# Reading an Antibody Interface on the Peptide Chaperone PqqD

The target is PqqD, the peptide chaperone of pyrroloquinoline quinone biosynthesis, from Actinomycetes. The binder is an antibody Fv, with heavy-chain residues marked H: and light-chain residues L:, each numbered sequentially along the chain shown. Target residues carry no prefix.

Target sequence: MDSTDRPRLARHVRMTFCRTRQRHILQRPETVVVLNGSGADILALCDGRHTVAEIVAELGARYGTVPGDEVRRFLTRLVARRCVELTHG

Starting design: VH: EVKLEESGGGLVQAGGSMKLSCVASGFTFSNYYMNWVRQSPEKGLEWVAEIQIKPDNYATHYAESVKGRFSISRDDSRSTVYLQMNNLRAEDTGIYYCTRDELYIGEPFEYWGQGTSVTVSS VL: DIVLTQSPASLAVSPGQRATISCRPSESSEDISISEVNWFQQKPGQPPKLLIYAASNLESGVPARFTGSGSGTDFSLNIHPMEEDDIAMYFCQQNDITSYTFGGGTKLEIK

Computed backbone of the complex, before any changes:
């Protein structure tokens, strides 16, 4: 995943709050992905217009130190799960 | 490099108690959910317990087979997760691993320690 | 709770041949918040190691001869070509809404 990629939620994926898990989830037609910690905050910035670099910078401004490598790993794994799509720039 | 090192296992009598430790390094420990998983020849791999992070008030969850007997805890200043095991039974015998979740996804078995052996004699 | 049934329990394969391991969850995933199946390898004296996540995605550093497939109630791990380094136990694993479940394992040996 390149820091200039522009991630967004795939059109068949919805982010909702699950009361059973007390965490945000991503819902696909046949499966769910449970989010931990600030995963939902990262995905709220995934609008197809922010680059990965801009997302990391915005989170850093909000929370101080943000592990940019882990943000990229998270987004890469969600692309593999077909929950996130990239707009190549 | 992510490292997880369990300790505290050994031989214990049925009905006894034991506390396991897992020391972590190579990552910001306080940001990650942590788990214990055990393995025996008879039952294979079994998830045991999960502990979440400070923003979640360190919420815990347990497998039904250990509820009320086992307690998971963590000390973020020491990068250590613990498993207090009480009222031990022969079926608790096995190798106990600590594991780390993915940072932002609830997938608990990305990294494993080497394990510590627990033998519960009858 | 979900039970993951692996088959076969034991498998012997000649080097260069194809090994196929099956994992079948006991309940439909459509009404329960569950993940797709993950696959783990465990060599003697070592902890389990993640090979495949979310049914078909190869974990970093895992050789391309490992492939995962399937959906719903029928998942498989395929190893081709089989190598001596692949002698291990293999486990499937799935998250459900309240817990995490492993299959009973498959012992893979050289024929």
């Amino acid at each position: 995943m390149d820091s200039t990629d522009r991630p967004r939620l795939a059109r068949h994926v919805r982010m909702t709050f699950c009361r059973t898990r007390q965490r945000h989830i991503l819902q696909r037609p046949e499966t769910v992905v449970v989010l931990n910690g600030s995963g939902a905050d990262i995905l709220a910035l995934c609008d197809g217009r922010h680059t990965v670099a801009e997302i990391v910078a915005e989170l850093g401004a909000r929370y101080g130190t943000v592990p940019g490598d882990e943000v990229r790993r998270f987004l890469t794994r969600l692309v593999a799960r077909r929950c996130v799509e990239l707009t190549h720039g | 490099e992510v490292k997880l090192e369990e300790s505290g296992g050994g031989l214990v009598q049925a009905g006894g108690s034991m506390k396991l430790s897992c020391v972590a390094s190579g990552f910001t420990f306080s940001n990650y959910y942590m788990n214990w998983v055990r393995q025996s020849p008879e039952k294979g791999l079994e998830w045991v317990a999960e502990i979440q992070i400070k923003p979640d008030n360190y919420a815990t969850h347990y497998a039904e087979s250990v509820k009320g007997r086992f307690s998971i805890s963590r000390d973020d200043s020491r990068s250590t997760v613990y498993l207090q095991m009480n009222n031990l039974r022969a079926e608790d015998t096995g190798i106990y691993y600590c594991t780390r979740d993915e940072l932002y996804i609830g997938e608990p078995f990305e990294y494993w320690g080497q394990g510590t052996s627990v033998t519960v004699s009858s | 709770d979900i039970v993951l049934t692996q088959s076969p329990a034991s498998l012997a394969v000649s080097p260069g041949q194809r090994a196929t391991i099956s994992c079948r969850p006991s309940e439909s995933s459509e009404d329960i918040s569950i993940s797709e199946v993950n696959w783990f390898q465990q060599k003697p004296g070592q902890p389990p190691k993640l090979l495949i996540y979310a049914a078909s995605n190869l974990e970093s550093g895992v050789p391309a001869r490992f492939t995962g497939s399937g959906s719903g109630t029928d998942f498989s791990l395929n190893i081709h070509p089989m190598e001596e380094d692949d002698i291990a136990m293999y486990f499937c694993q799935q998250n459900d809404i309240t817990s995490y479940t492993f299959g009973g394992g498959t012992k893979l040996e050289i024929k």

In the starting model, CDR-H3 lies between a target strand and two helices. H:Tyr104 packs among Ser38, Gly39, Ile42, Glu70, Val71 and Phe74, and its backbone pairs with that of Asn36. Around it, H:Glu102, H:Glu107 and H:Glu110 form salt bridges with Arg77, Arg81 and Arg73. The light chain covers the far end of the helix with L:Tyr53, L:Ala54 and L:Asn57, while L:Glu36 rests on Thr31.

Every structure here, and every gain, loss or draw, is a computed estimate, not a measurement; whether any of these designs really binds is unknown. "The template" means the best design so far, and each variant is compared with it.

## CDR-H2, CDR-L1 and the target strand

Is H:Q52R/L:I34Q tolerated without loss of affinity? Yes, and predicted affinity even improves, so both substitutions join the template. H:Gln52, in CDR-H2, makes only slight contact with Arg23. H:Arg52 packs on Arg23 and its side chain hydrogen-bonds to the backbone of Arg21, despite the like charge nearby. In CDR-L1, L:Gln34 touches the strand as lightly as L:Ile34 did. The longer, polar arginine may help through its new hydrogen bond, but the pair is not separated.

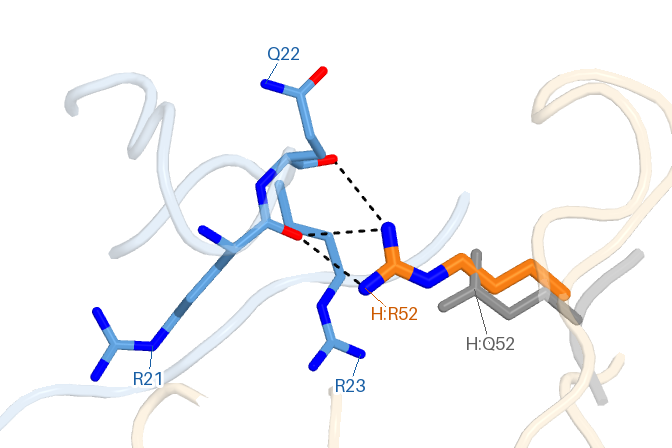
Close-up of H:Q52R near Arg21, Gln22 and Arg23, with the old side chain in gray, the new one in orange and the target's residues in blue. In every panel, a dashed line is a polar contact in that particular model; the discussion ignores those that don't recur across predictions.

Is H:Y104F/H:I105A/L:Q34I/L:S35E harmful or helpful? Very harmful, the model predicts, and the template stays as it was. H:Phe104 keeps every listed contact of the tyrosine. H:Ala105 still packs on Phe74 but loses Leu78, probably because it is smaller. In CDR-L1, L:Ile34 now packs on Arg21 and L:Glu35 on Thr31, while H:Arg52 lets go of Arg23. Four substitutions share this loss.

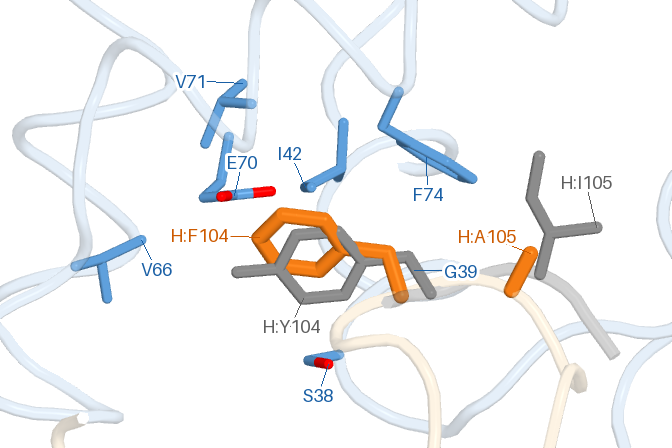
Close-up of H:Y104F and H:I105A beside Ser38, Gly39, Ile42, Val66, Glu70, Val71 and Phe74.

Tighter or looser binding after L:E36L/L:Y100F? Looser, by prediction, so neither is kept. In the template, L:Glu36 of CDR-L1 forms a salt bridge with Arg28 and packs on Thr31. L:Leu36 only grazes Thr31, and having no charge it cannot pair with the arginine, a likely part of the loss. L:Tyr100, in CDR-L3, has just a slight contact with Arg23, which L:Phe100 gives up.

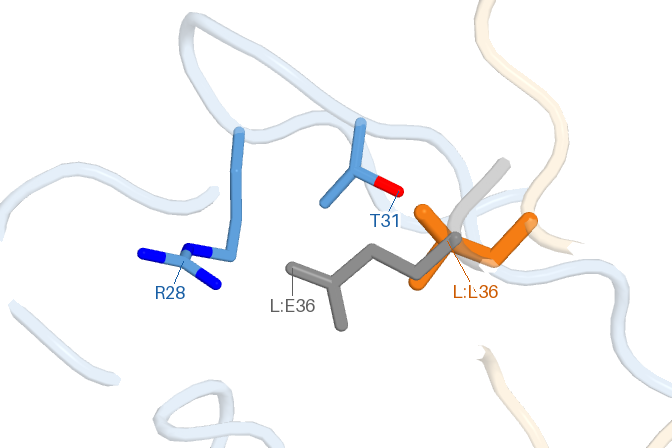
Close-up of L:E36L beside Arg28 and Thr31.

## CDR-H3 between strand and helix

Is H:Y104Q/L:D31P tolerated without loss of affinity? No, much of the predicted affinity is lost, and the template stands. H:Tyr104 is the residue packed most widely against the target, whereas L:Asp31, in CDR-L1, only brushes Arg21. The model finds no dependable placement for the variant, so its new contacts can't be read. Glutamine lacks an aromatic ring to fill the space between Ile42 and Phe74, which may be the larger problem.

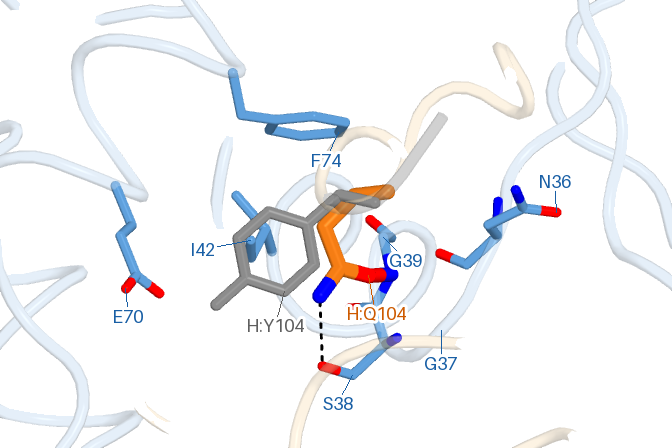
Close-up of H:Y104Q beside Asn36, Gly37, Ser38, Gly39, Ile42, Glu70 and Phe74.

Is H:E102G/L:D31S harmful or helpful? Harmful, by a wide margin in the prediction, so the template is unchanged. H:Glu102 packs on Arg77 and forms a salt bridge with it; H:Gly102 has no side chain to do either. H:Glu107 and H:Glu110 both turn to Arg77, yet this does not rescue the variant. L:Ser31 loses only a light touch on Arg21. The missing charge at H:102 is the likelier cause, though the two changes come together.

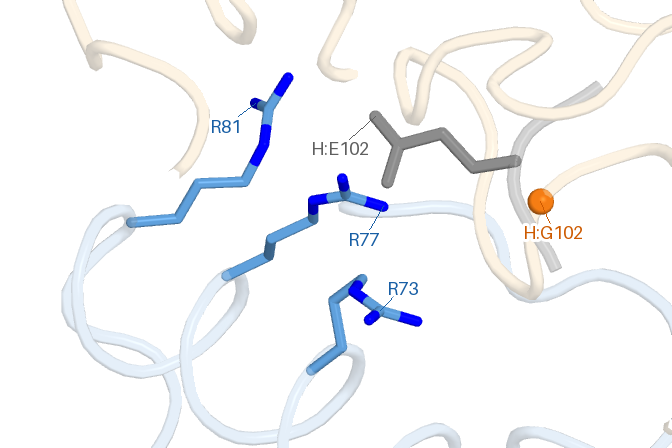
Close-up of H:E102G beside Arg73, Arg77 and Arg81.

Tighter or looser binding after H:I105V/L:D31N/L:E36V/L:N57D? Much looser, as modelled, and nothing is carried forward. H:Val105 keeps its backbone hydrogen bond to Asn36 and its packing on Phe74, but the shorter side chain no longer reaches Leu78. L:Val36 loses both Arg28 and Thr31. L:Asp57, in CDR-L2, trades packing on Ala80 for a salt bridge with Arg81, while H:Glu107 loses its own bridge to that arginine. L:Asn31 behaves like the aspartate. The share of each change is unknown.

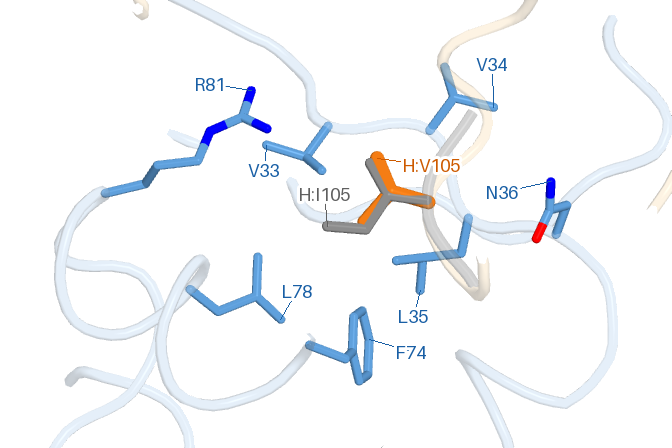
Close-up of H:I105V beside Val33, Val34, Leu35, Asn36, Phe74, Leu78 and Arg81.

Is H:E107M/L:S35G tolerated without loss of affinity? Yes, tolerated, with predicted affinity about unchanged; with no gain, the template keeps its glutamate and serine. H:Met107 gives up the salt bridge with Arg81 for slight contact with Asn36 and Arg77. Meanwhile H:Glu110 gains a salt bridge with Arg77, which may offset the lost charge pair. L:Ser35 barely met Val32, and L:Gly35 meets nothing.

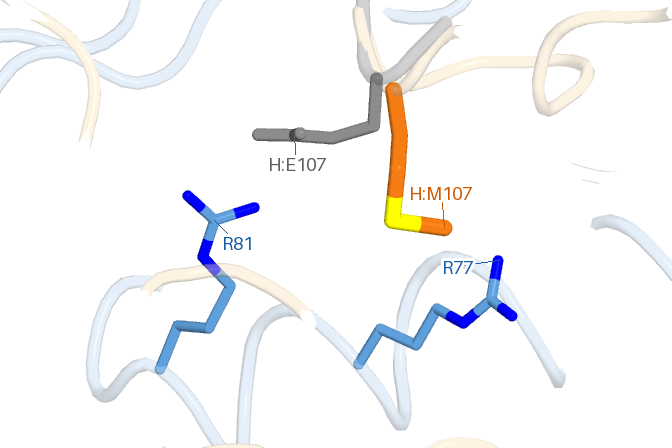
Close-up of H:E107M beside Arg77 and Arg81.

Is H:Y104F harmful or helpful? Harmful, according to the prediction, so tyrosine stays in the template. This variant isolates the substitution: the ring remains and only the hydroxyl goes. The packing on Ser38, Gly39, Ile42, Glu70, Val71 and Phe74 is the same, as is the backbone pairing with Asn36. The listed contacts therefore do not explain the loss; the hydroxyl seems to matter in a way they miss.

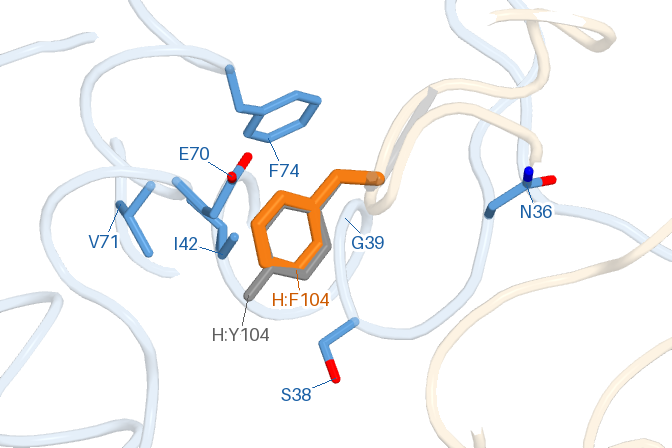
Close-up of H:Y104F beside Asn36, Ser38, Gly39, Ile42, Glu70, Val71 and Phe74.

Tighter or looser binding after H:R52D/H:E102K/H:Y104N/H:I105N? Far looser, the model expects, and the template holds. No reliable pose emerges, so what replaces the old contacts is unknown. What is at stake is clear: the arginine's hold on Arg21 and Arg23, the glutamate's salt bridge with Arg77, and the packing of H:Tyr104 and H:Ile105. H:Lys102 would put a positive charge where the target is already rich in arginine, a plausible contributor among four.

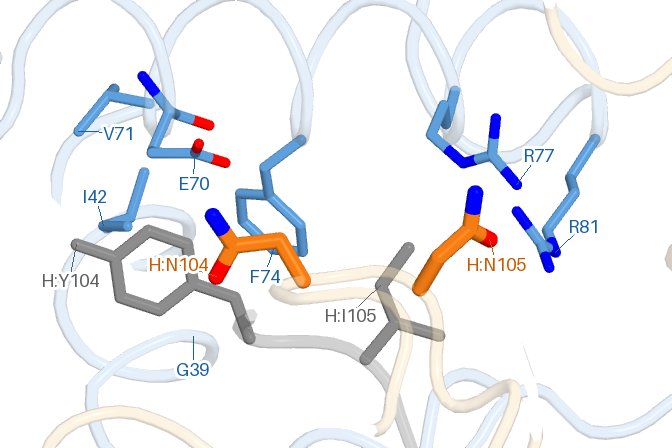
Close-up of H:Y104N and H:I105N, laid onto the earlier design's pose, beside Gly39, Ile42, Glu70, Val71, Phe74, Arg77 and Arg81.

## The tip of CDR-H3 along the helix

Is H:L103M tolerated without loss of affinity? Yes, and predicted affinity improves, so methionine enters the template. H:Leu103 packs on Glu70 alone; H:Met103 packs on Glu70 and Pro67. H:Tyr32, in CDR-H1, also gains a hydrogen bond to Glu70. Methionine's longer, unbranched side chain probably explains the added reach, and as the only change it can take the credit.

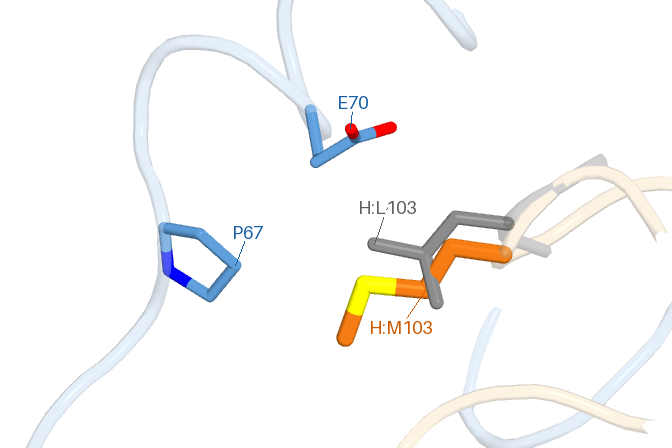
Close-up of H:L103M beside Pro67 and Glu70.

Is H:E102Q/H:Y104S/L:S33G/L:Y53A harmful or helpful? Strongly harmful, by prediction, and the template remains. H:Gln102 still packs on Arg77 but, being uncharged, forms no salt bridge. H:Ser104 hydrogen-bonds to Ser38 and to the backbone of Gly39, yet of the tyrosine's broad packing only Phe74 remains. L:Ala53 loses Arg77 and Ala80, while L:Gly33 adds slight touches on Glu30 and Val32. Lost size at H:104 and L:53 may matter as much as lost charge.

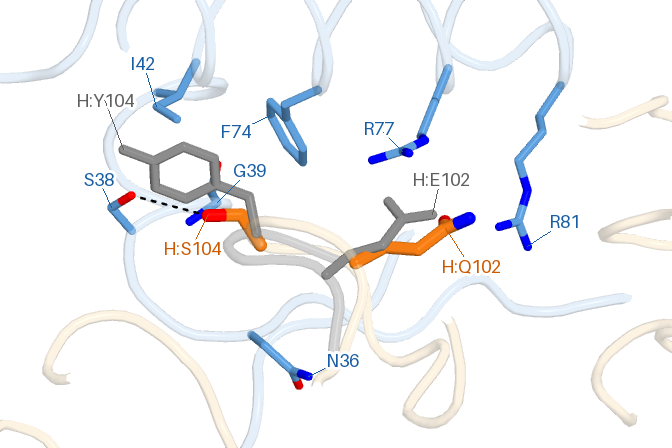
Close-up of H:Y104S and H:E102Q beside Asn36, Ser38, Gly39, Ile42, Phe74, Arg77 and Arg81.

Tighter or looser binding after H:R52A/H:M103P/H:I105G/L:Q34I? Much looser, in the model's estimate, so all four are dropped. The whole pose shifts. H:Ala52 loses the strand, H:Pro103 only skims Glu70, Arg73 and Phe74, and H:Gly105 keeps light touches where isoleucine packed on Phe74, Arg77 and Leu78. L:Ile34 still meets Val32 slightly. Three smaller side chains on the heavy chain leave less surface to bury, a likely but shared cause.

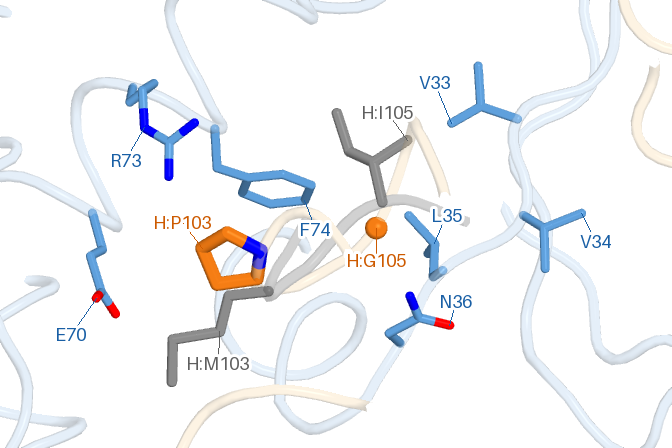
Close-up of H:I105G and H:M103P beside Val33, Val34, Leu35, Asn36, Glu70, Arg73 and Phe74.

Is H:E102W/H:Y104H/L:Q34L/L:I97Y tolerated without loss of affinity? No, predicted affinity drops heavily, and the template is kept. The pose shifts again. H:Trp102 packs on Val66, Pro67, Glu70 and Val71 but abandons the salt bridge with Arg77. H:His104 barely meets Asn36 and Arg77. L:Leu34 packs on Thr31, while L:Tyr97, in CDR-L3, has only slight contact with Arg21 and Arg23. New packing by tryptophan apparently does not repay the lost charge and tyrosine contacts.

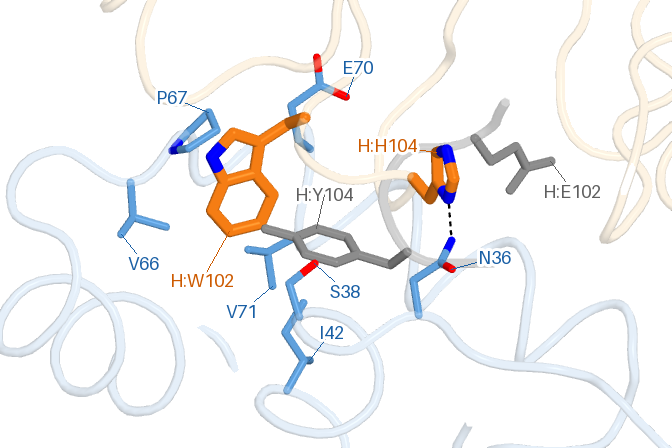
Close-up of H:Y104H and H:E102W beside Asn36, Ser38, Ile42, Val66, Pro67, Glu70 and Val71.

Is H:E102D/H:Y104F/H:I105A/H:E107D harmful or helpful? Very harmful, as predicted, leaving the template in place. H:Asp102 and H:Asp107 keep the negative charge, but both salt bridges disappear, perhaps because aspartate is shorter. H:Ala105 retains Phe74 and loses Arg77, Leu78 and its backbone hydrogen bond to Asn36. H:Phe104 again keeps the tyrosine's listed contacts. The damage can't be divided among the four.

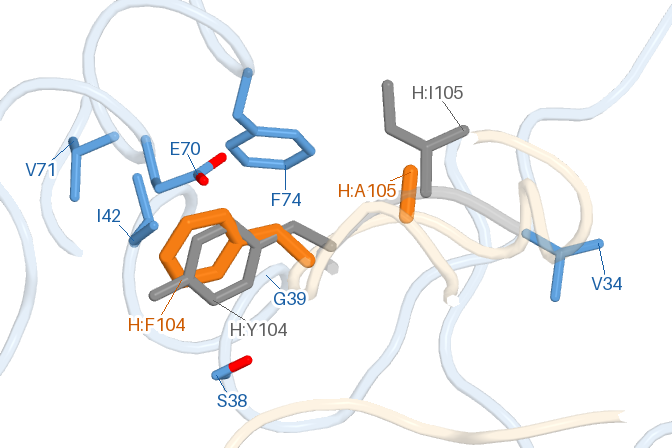
Close-up of H:Y104F and H:I105A beside Val34, Ser38, Gly39, Ile42, Glu70, Val71 and Phe74.

## The CDR-H1 and CDR-H2 side

Tighter or looser binding after H:Y33V/H:R52S/H:D101G/L:I97T? Tighter, by prediction, and all four enter the template. On paper much is given up: H:Tyr33's contacts with Arg23, Asn36 and Gly37, H:Arg52's hold on the strand, H:Asp101's hydrogen bond to Asn36, and L:Ile97's packing on Thr20 and Arg21. In return, H:Glu102 gains a salt bridge with Arg81 and L:Glu36 one with Arg28. Those charge pairs may outweigh the losses, but no single substitution can be credited.

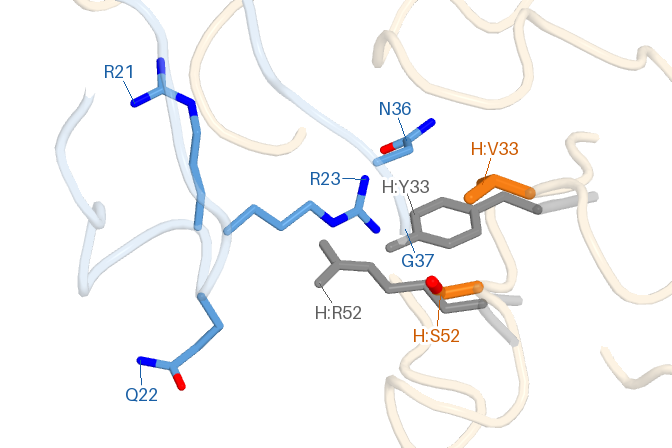
Close-up of H:R52S and H:Y33V beside Arg21, Gln22, Arg23, Asn36 and Gly37.

This last template is the best design overall, predicted to be far better than the start. It carries H:Y33V, H:Q52S, H:D101G, H:L103M, L:I34Q and L:I97T.

Final design: VH: EVKLEESGGGLVQAGGSMKLSCVASGFTFSNYVMNWVRQSPEKGLEWVAEISIKPDNYATHYAESVKGRFSISRDDSRSTVYLQMNNLRAEDTGIYYCTRGEMYIGEPFEYWGQGTSVTVSS VL: DIVLTQSPASLAVSPGQRATISCRPSESSEDISQSEVNWFQQKPGQPPKLLIYAASNLESGVPARFTGSGSGTDFSLNIHPMEEDDIAMYFCQQNDTTSYTFGGGTKLEIK

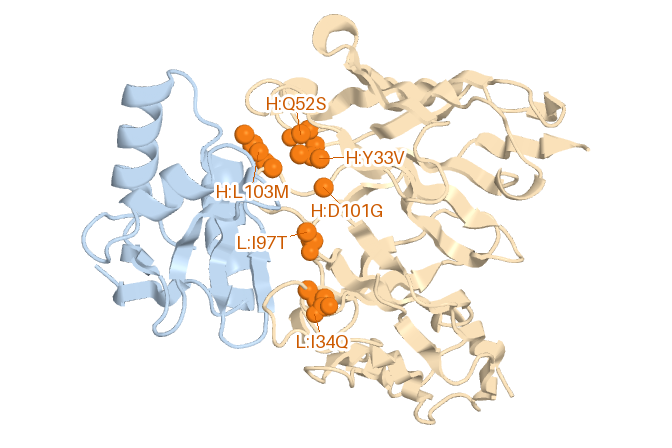
The whole final complex, with the target in pale blue, the binder in pale orange and the side chains that differ from the start as orange spheres.

## What this target wants from a binder

The predictions favor an acidic, aromatic-centered CDR-H3. H:104 wants tyrosine: phenylalanine alone is worse, and every other replacement sits in a far worse variant. H:105 appears to want isoleucine, since valine, alanine, glycine and asparagine all appear in losing groups. H:103 favors methionine over leucine.

Arginines surround this site, so glutamate suits H:102, and L:36 too. No replacement at either position appears in a winning variant, though none was tested alone. At H:107 glutamate is useful but not essential, as methionine roughly holds even. L:Tyr53 looks worth keeping for its cover of the helix, on thinner evidence.

H:33, H:52, H:101 and L:97 accept small side chains when changed together. What to avoid is a shrunken H:104 or H:105, a lost or reversed charge at H:102, and a greasy side chain at L:36.